Client: The target is Internalin from Bacteroidota.

Target sequence: MTKFSKSREKYLLEKYFNTKNKKNIPAYLSQFGCRDCDTTDEDLFFLTQYITEVNHLALGGTFVTEHGLQYLKKLNNVEYLDLRSMRLNDDNLDCILHFKNLEYLYIKFTDVTVNGISKILQSFSGLQTLIAEIPENESNFIELWQQQYPKVELIISLR

Starting minibinder: MSRYRRRYPEPEYKYNAGPAGEKEWRQRQFLLNIFEIYLEQKNIDLTSKEFMANADEGQAYAKENGIELTTEKQALEVIDEVMKKY

This is the structural model for those sequences.
């Protein structure tokens, strides 16, 4: 990815961190984004140039593309992650599997399959809530997951 | 049916609300997510204004009654209350 011009960088610093000085950027944010907002790949790229932890990250329903999701690899900690309607699938799921402290994940309206959901459940030992959807004819997985991962609140919609 | 459709947008500028705002923000986002699922399951169609107004009422009700909004059951309790008027 290319670097921002000095003027563009200062604009984004003011927008996201309310500062013109890079020295005042915190190492982490308590939250970033909101569902169905105009957040873009550029916003996420800019954020991840400075921030390594975001406790609560809401990208669901935004303009972040499959390409932009790869910027999540630069973050080392996210605890609440909303990816509603994002271009997440079994092939790019690795962009979030490193969030070892993930507690909440929302992935309805994505292309993640029952295989991807199983991988998610296997990957996040501290997961408290998973909101997802699966085809109705695969609903038997819900009982299997409930038995195998009894600590997780599964909120699974059938399509 | 569109799997990527935006339905109930919220203002973009809720970055870095601080510790007190962090808790309130998380509770609100979870409530919005469960409310969306509730409406889909019940086949209820609210305008964006109605959706947000009910979410605001629900969040206030949860605060008044000490409901943490960390589980689906808690969120549904709040949603059931605000939807009684319908």
């Amino acid at each position: 990815m290319t670097k921002f011009s000095k003027s563009r960088e200062k604009y984004l610093l003011e927008k996201y961190f309310n500062t013109k000085n890079k020295k005042n950027i915190p190492a982490y944010l308590s939250q970033f984004g909101c569902r169905d907002c105009d957040t873009t790949d550029e916003d996420l790229f800019f954020l991840t140039q400075y921030i390594t932890e975001v406790n609560h990250l809401a990208l669901g329903g935004t303009f972040v593309t499959e390409h932009g999701l790869q910027y999540l690899k630069k973050l080392n900690n996210v605890e609440y992650l909303d990816l509603r309607s994002m271009r997440l699938n079994d092939d790019n799921l690795d962009c979030i599997l490193h969030f070892k402290n993930l507690e909440y994940l929302y992935i309805k309206f994505t292309d993640v399959t029952v295989n991807g959901i199983s991988k998610i459940l296997q990957s996040f030992s501290g997961l408290q809530t998973l909101i997802a959807e699966i085809p109705e004819n695969e609903s038997n997985f819900i009982e299997l997951w409930q038995q195998q991962y009894p600590k997780v609140e599964l909120i699974i919609s059938l399509r | 049916m569109s799997r990527y459709r935006r339905r109930y947008p919220e203002p973009e500028y809720k970055y870095n609300a601080g510790p007190a705002g962090e808790k309130e923000w998380r509770q609100r986002q979870f409530l919005l997510n469960i409310f969306e699922i509730y409406l889909e399951q019940k086949n209820i169609d609210l305008t964006s204004k109605e959706f947000m107004a009910n979410a605001d009422e629900g969040q206030a009700y949860a605060k008044e009654n000490g409901i943490e909004l960390t589980t689906e059951k808690q969120a549904l309790e709040v949603i059931d209350e605000v939807m009684k008027k319908y």

Consultant: All structures here are computer models, and the effects on binding are predicted from them, not measured.

Client: The first step changes the binder's R to F at position 3. What does the arginine touch, and what happens?

Consultant: From a loop, it meets three target residues, resting on F109, hydrogen bonding to the T110 backbone and forming a salt bridge with D111. The mutation is predicted to leave stability about the same, so the start remains the working design. Phenylalanine finds no lasting partner, which suggests that those contacts are dispensable.

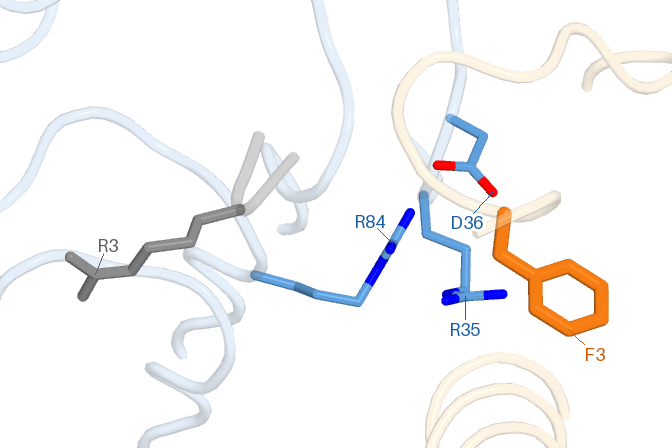
R to F at position 3, with the old binder laid onto the new pose, the old side chain gray, the new one orange and target R35, D36 and R84 blue. Each close-up shows one of several predicted models, with close polar atoms joined by dashes; the description keeps to bonds found in a majority of the models.

Client: What about E to R at position 22?

Consultant: This helix 1 glutamate lies against target S30 and H56 and hydrogen bonds to N55 and H56. Arginine is predicted to stabilize the complex and enters the working design. It touches target S30 and N55 without those hydrogen bonds, while binder Y15 and A17 gain bonds to target F17 and S30, respectively. The benefit may come from that neighboring loop.

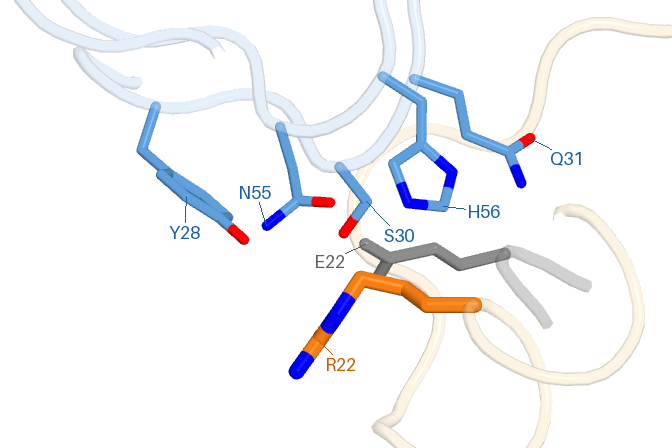
E to R at position 22, beside target S30, N55 and H56.

Client: And R to W at position 3?

Consultant: In the working design, this arginine now has no consistent target contact. Tryptophan is predicted to destabilize the complex greatly, so arginine stays. No reliable binding pose emerges, and the contacts don't explain why, given that phenylalanine is tolerated in the starting design.

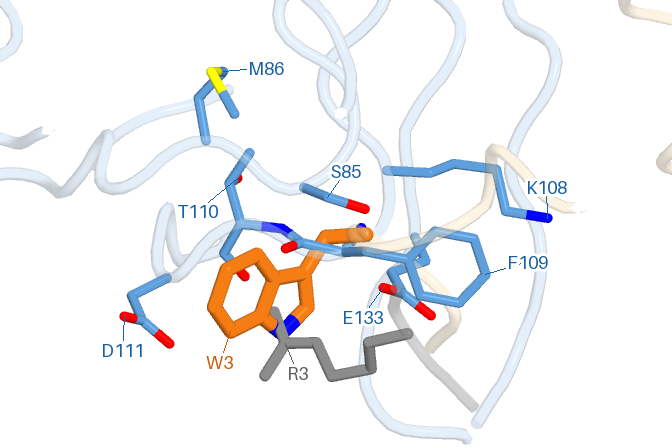
R to W at position 3, overlaid on the earlier pose near target F109, T110 and D111.

Client: How does E to D at position 36 fare?

Consultant: The glutamate, in helix 1, forms salt bridges with target R35 and R84, leans on R84 and hydrogen bonds to Y106. A large destabilization is predicted, and the mutation is dropped. Aspartate keeps both salt bridges but loses the bond to target Y106. It is one carbon shorter, so reach probably matters as well as charge.

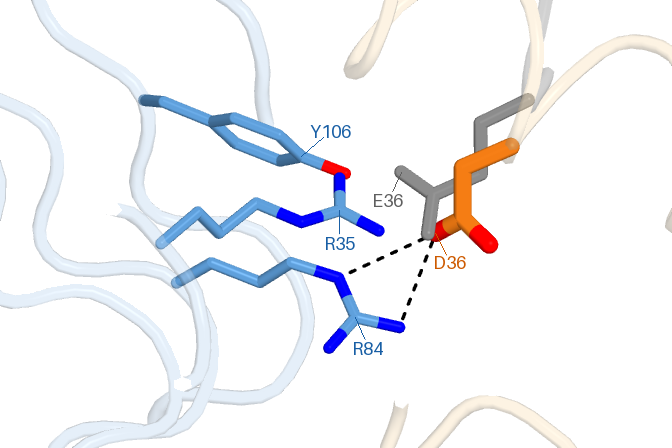
E to D at position 36, with target R35, R84 and Y106.

Client: What comes of T to N at position 71?

Consultant: This loop threonine only grazes target E153. Predicted stability is essentially unchanged, and threonine is retained. Asparagine grazes the same residue, so exchanging these small polar side chains seems to matter little at the interface's edge.

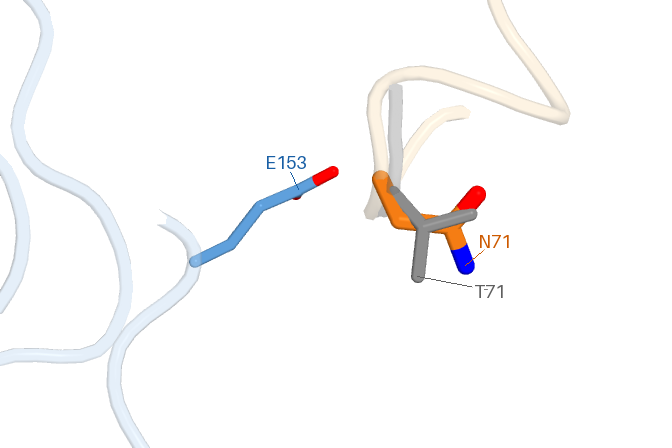
T to N at position 71, near target E153.

Client: What does N to F at position 16 do?

Consultant: The asparagine sits in a loop, just brushing target Y28 and S30. The mutation is predicted to destabilize the complex and is set aside. Phenylalanine rests on target Q31, and its backbone bonds to those of S30 and Q31, but binder A17 loses its backbone bond to target S30. The rearranged loop may fit less well despite its new contacts.

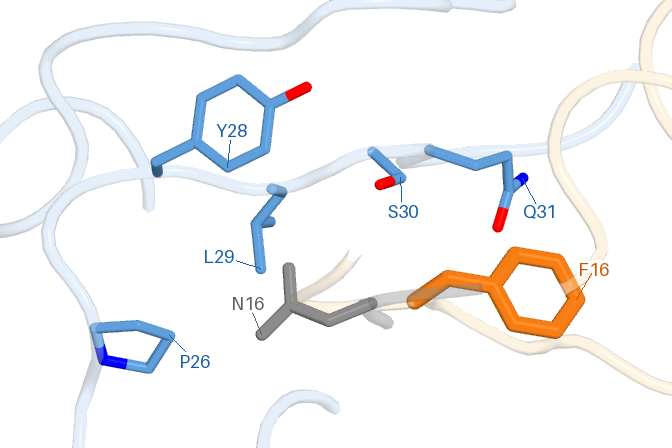
N to F at position 16, alongside target Y28, S30 and Q31.

Client: Next door, what about Y to G at position 15?

Consultant: The tyrosine hydrogen bonds to the backbone of target Y16 and F17 and lies against F17 and L29. Glycine is predicted to stabilize the complex, so it joins R22 in the working design. It scarcely reaches target S30, while binder R3 gains a salt bridge to target E133. The local contacts don't explain the gain, though a more flexible loop might settle more comfortably.

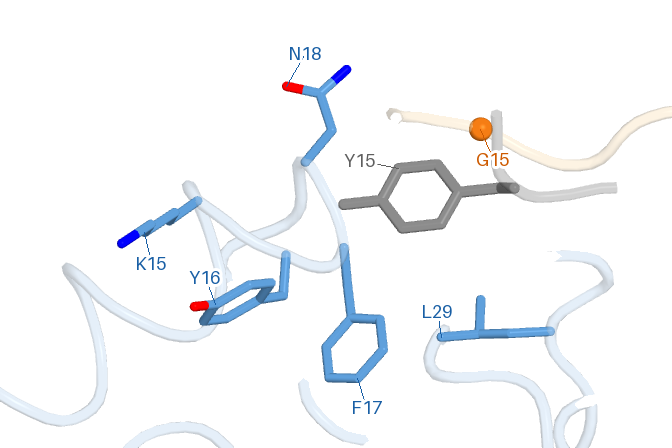
Y to G at position 15, with target Y16, F17 and L29.

Client: How about E to I at position 10?

Consultant: This loop glutamate rests against target R35, and their backbones share a hydrogen bond. Isoleucine is predicted to destabilize the complex severely and is not kept. The variant has no dependable pose. Branching close to the backbone may disfavor the loop's bound shape.

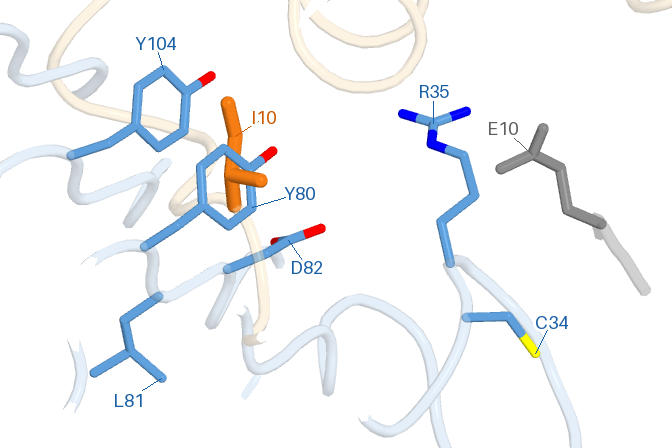
E to I at position 10, overlaid on the earlier pose near target C34 and R35.

Client: What happens with E to W at position 36?

Consultant: The glutamate still pairs with target R35 and R84 and bonds to Y106, although the target's negative D36 is close. The prediction is a strongly destabilized complex, so glutamate stays. There is no trustworthy pose to inspect, but a bulky, neutral ring is plausibly a poor substitute for an acid beside two arginines.

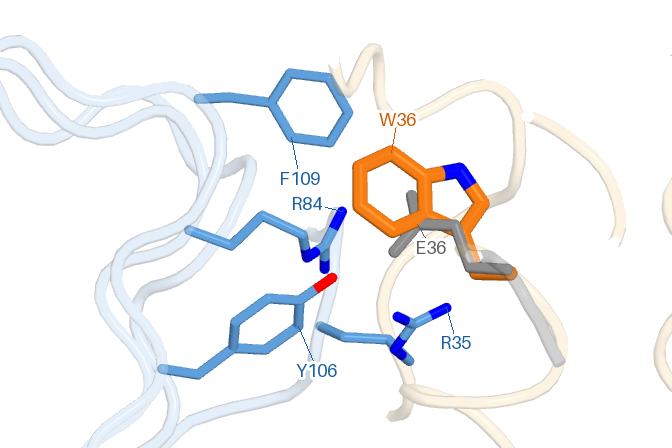
E to W at position 36, overlaid on the earlier pose with target R35, R84 and Y106.

Client: And R to Y at position 26?

Consultant: From helix 1, the arginine hydrogen bonds to target H56, lies against H56 and Y80, and forms a salt bridge with E103. This step is predicted to destabilize the complex greatly and is not carried forward. The binder cannot be placed with confidence. Tyrosine has no positive charge to offer target E103, which may be part of the cost.

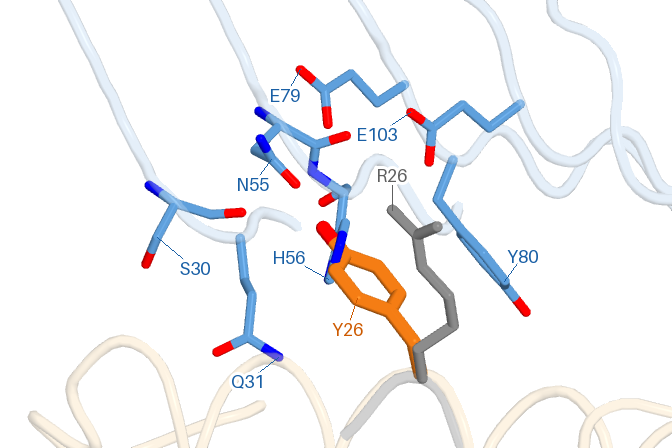
R to Y at position 26, overlaid on the earlier pose with target H56, Y80 and E103.

Client: What about E to Y at position 10?

Consultant: The glutamate again starts with its packing and backbone bond to target R35. Tyrosine is predicted to stabilize the complex and joins G15 and R22 in the working design. The pose shifts, with the tyrosine against target C37, binder R6 against target R35 and binder Y13 against target F17, while binder R3 leaves target F109 and E133. A flat ring may support this arrangement in a way that branched isoleucine cannot.

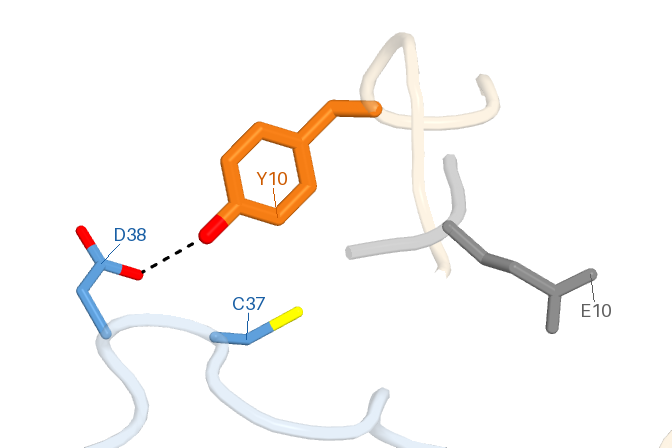
E to Y at position 10, with the old binder laid onto the new pose near target C37 and D38.

Client: How does N to Q at position 33 turn out?

Consultant: This helix 1 asparagine hydrogen bonds to target R35 and Y80 and nestles against Y106 and I131. The complex is predicted to be heavily destabilized, so asparagine remains. No reliable pose is found. Glutamine has the same amide, which suggests that the site has little room for an extra carbon.

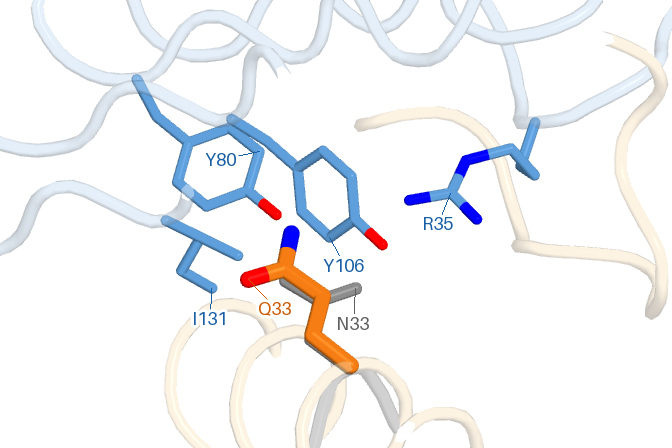
N to Q at position 33, overlaid on the earlier pose among target R35, Y80, Y106 and I131.

Client: And Y to Q at position 10?

Consultant: The tyrosine rests on target C37. Glutamine is predicted to destabilize the complex sharply, and tyrosine is kept. The pose moves, glutamine meets target C34, and binder R6 and Y13 lose their packing on target R35 and F17. That fits the idea that the ring helps position the surrounding loop.

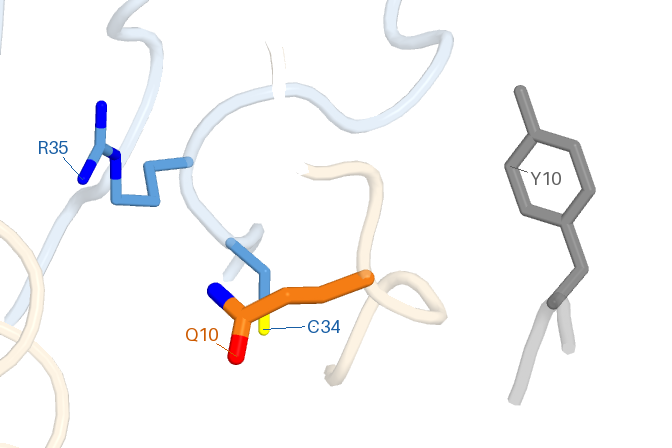
Y to Q at position 10, with the old binder laid onto the new pose near target C34 and R35.

Client: What follows from R to V at position 26?

Consultant: In the current working design, the arginine hydrogen bonds to target N55 and H56, lies along H56, Y80 and Y104, and pairs with E79 and E103. A large destabilization is predicted, so valine is passed over. It touches only target H56 and Y80. A short hydrocarbon can make neither the salt bridges nor the side-chain hydrogen bonds, which likely accounts for the loss.

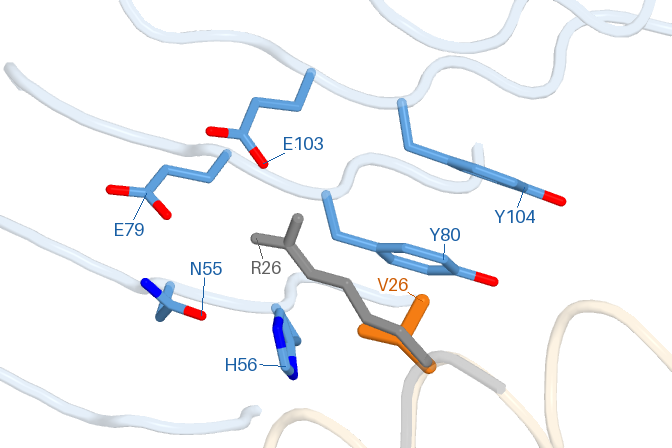
R to V at position 26, facing target H56, E79, Y80 and E103.

Client: What about E to Y at position 72?

Consultant: This helix 3 glutamate touches target I155 and bonds through its backbone to target E153, whose like charge is close. Tyrosine is predicted to destabilize the complex greatly, so glutamate stays. Both contacts survive and the repulsion goes, but the pose shifts and contacts elsewhere are lost, including binder R26's bond to target N55. The cost may lie in that wider movement.

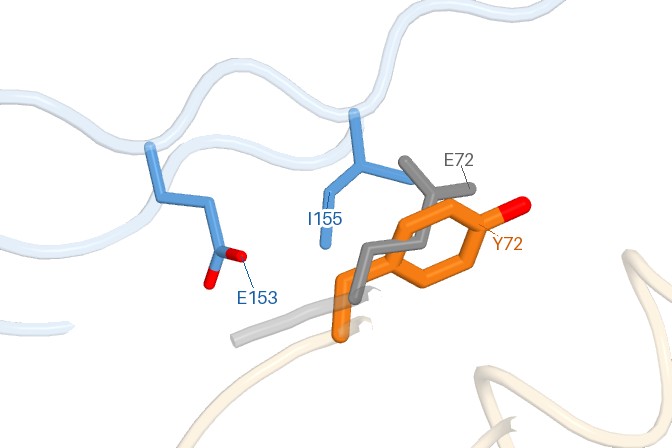
E to Y at position 72, beside target E153 and I155.

Client: How does R to Q at position 22 compare?

Consultant: The arginine lies against target S30, N55 and H56. No appreciable change in stability is predicted, and the working design keeps arginine. Glutamine touches target S30 and H56 and hydrogen bonds to N55. Positive charge therefore seems unnecessary here, and the earlier gain may owe something to removing glutamate's negative charge.

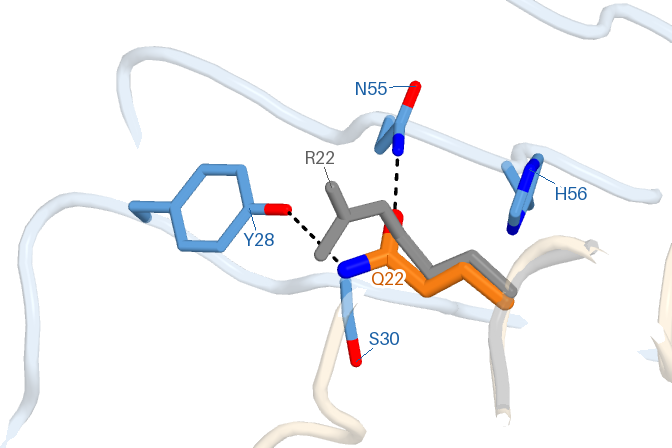
R to Q at position 22, with target S30, N55 and H56.

Client: What does N to F at position 16 do with binder Y10 and G15 present?

Consultant: The asparagine now hydrogen bonds to the backbone of target Y28 and S30 and fits against Y28, L29 and S30. Here the mutation is predicted to destabilize the complex severely, and it is left out. The pose shifts, and phenylalanine only skims target Q31. The penalty is probably larger than before because asparagine has more contacts to lose.

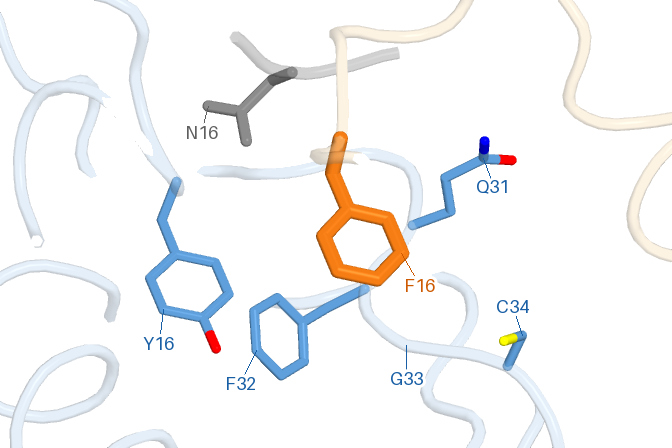
N to F at position 16, with the old binder laid onto the new pose near target Q31 and F32.

Client: And R to H at position 26?

Consultant: The arginine has its salt bridges to target E79 and E103, its bonds to N55 and H56, and its packing on H56, Y80 and Y104. Histidine is predicted to destabilize the complex, though less than valine, and is not adopted. It preserves that packing but none of the polar links. Packing seems to provide part of arginine's value, with charge and reach supplying the rest.

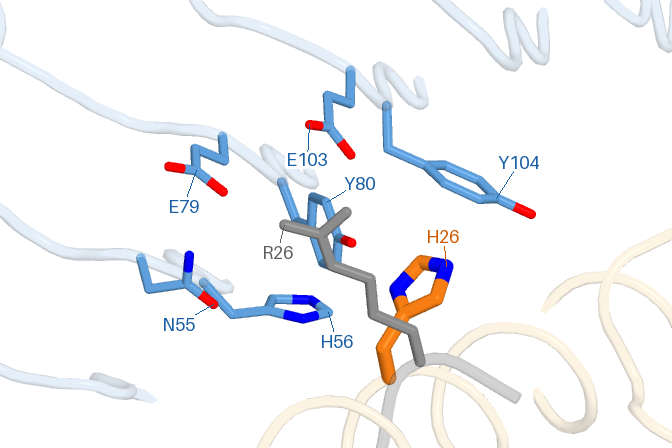
R to H at position 26, among target H56, E79, Y80, E103 and Y104.

Client: Which variant ranks highest overall?

Consultant: The one combining E to R at position 22, Y to G at position 15 and E to Y at position 10. Together they are predicted to stabilize the complex greatly relative to the start, and the interface is modelled with confidence.

Its sequence: MSRYRRRYPYPEYKGNAGPAGRKEWRQRQFLLNIFEIYLEQKNIDLTSKEFMANADEGQAYAKENGIELTTEKQALEVIDEVMKKY

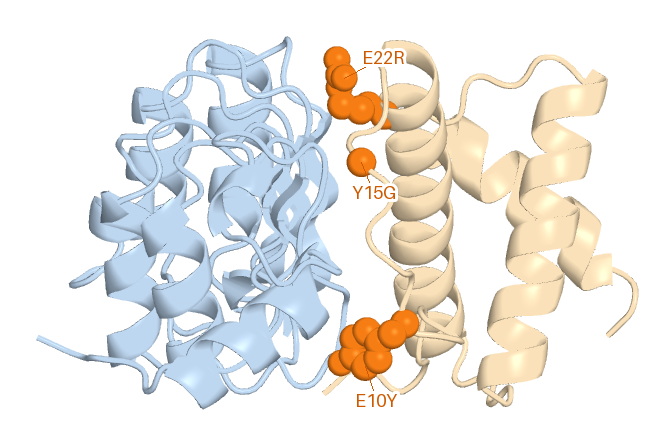
The whole final complex, with the target pale blue, the binder pale orange and the side chains that differ from the start as orange spheres.

Client: What does this target want from a binder?

Consultant: The predictions favor closely matched polar side chains on helix 1. Binder position 26 calls for arginine, which lies along the target's aromatic rings and reaches its E79 and E103. Position 33 suits asparagine's short amide, bonding to target R35 and Y80, and position 36 suits glutamate, paired with target R35 and R84. Binder W25, F30 and E40 also make contact, though no mutation tests them.

In the binder's loop, the predictions favor tyrosine at 10, glycine at 15 and asparagine at 16. Elsewhere, arginine or glutamine serves at 22, threonine or asparagine at 71, and glutamate is preferred to tyrosine at 72. They argue against changing side-chain length at 33 or 36, giving up arginine at 26, and placing tryptophan at 3 or phenylalanine at 16.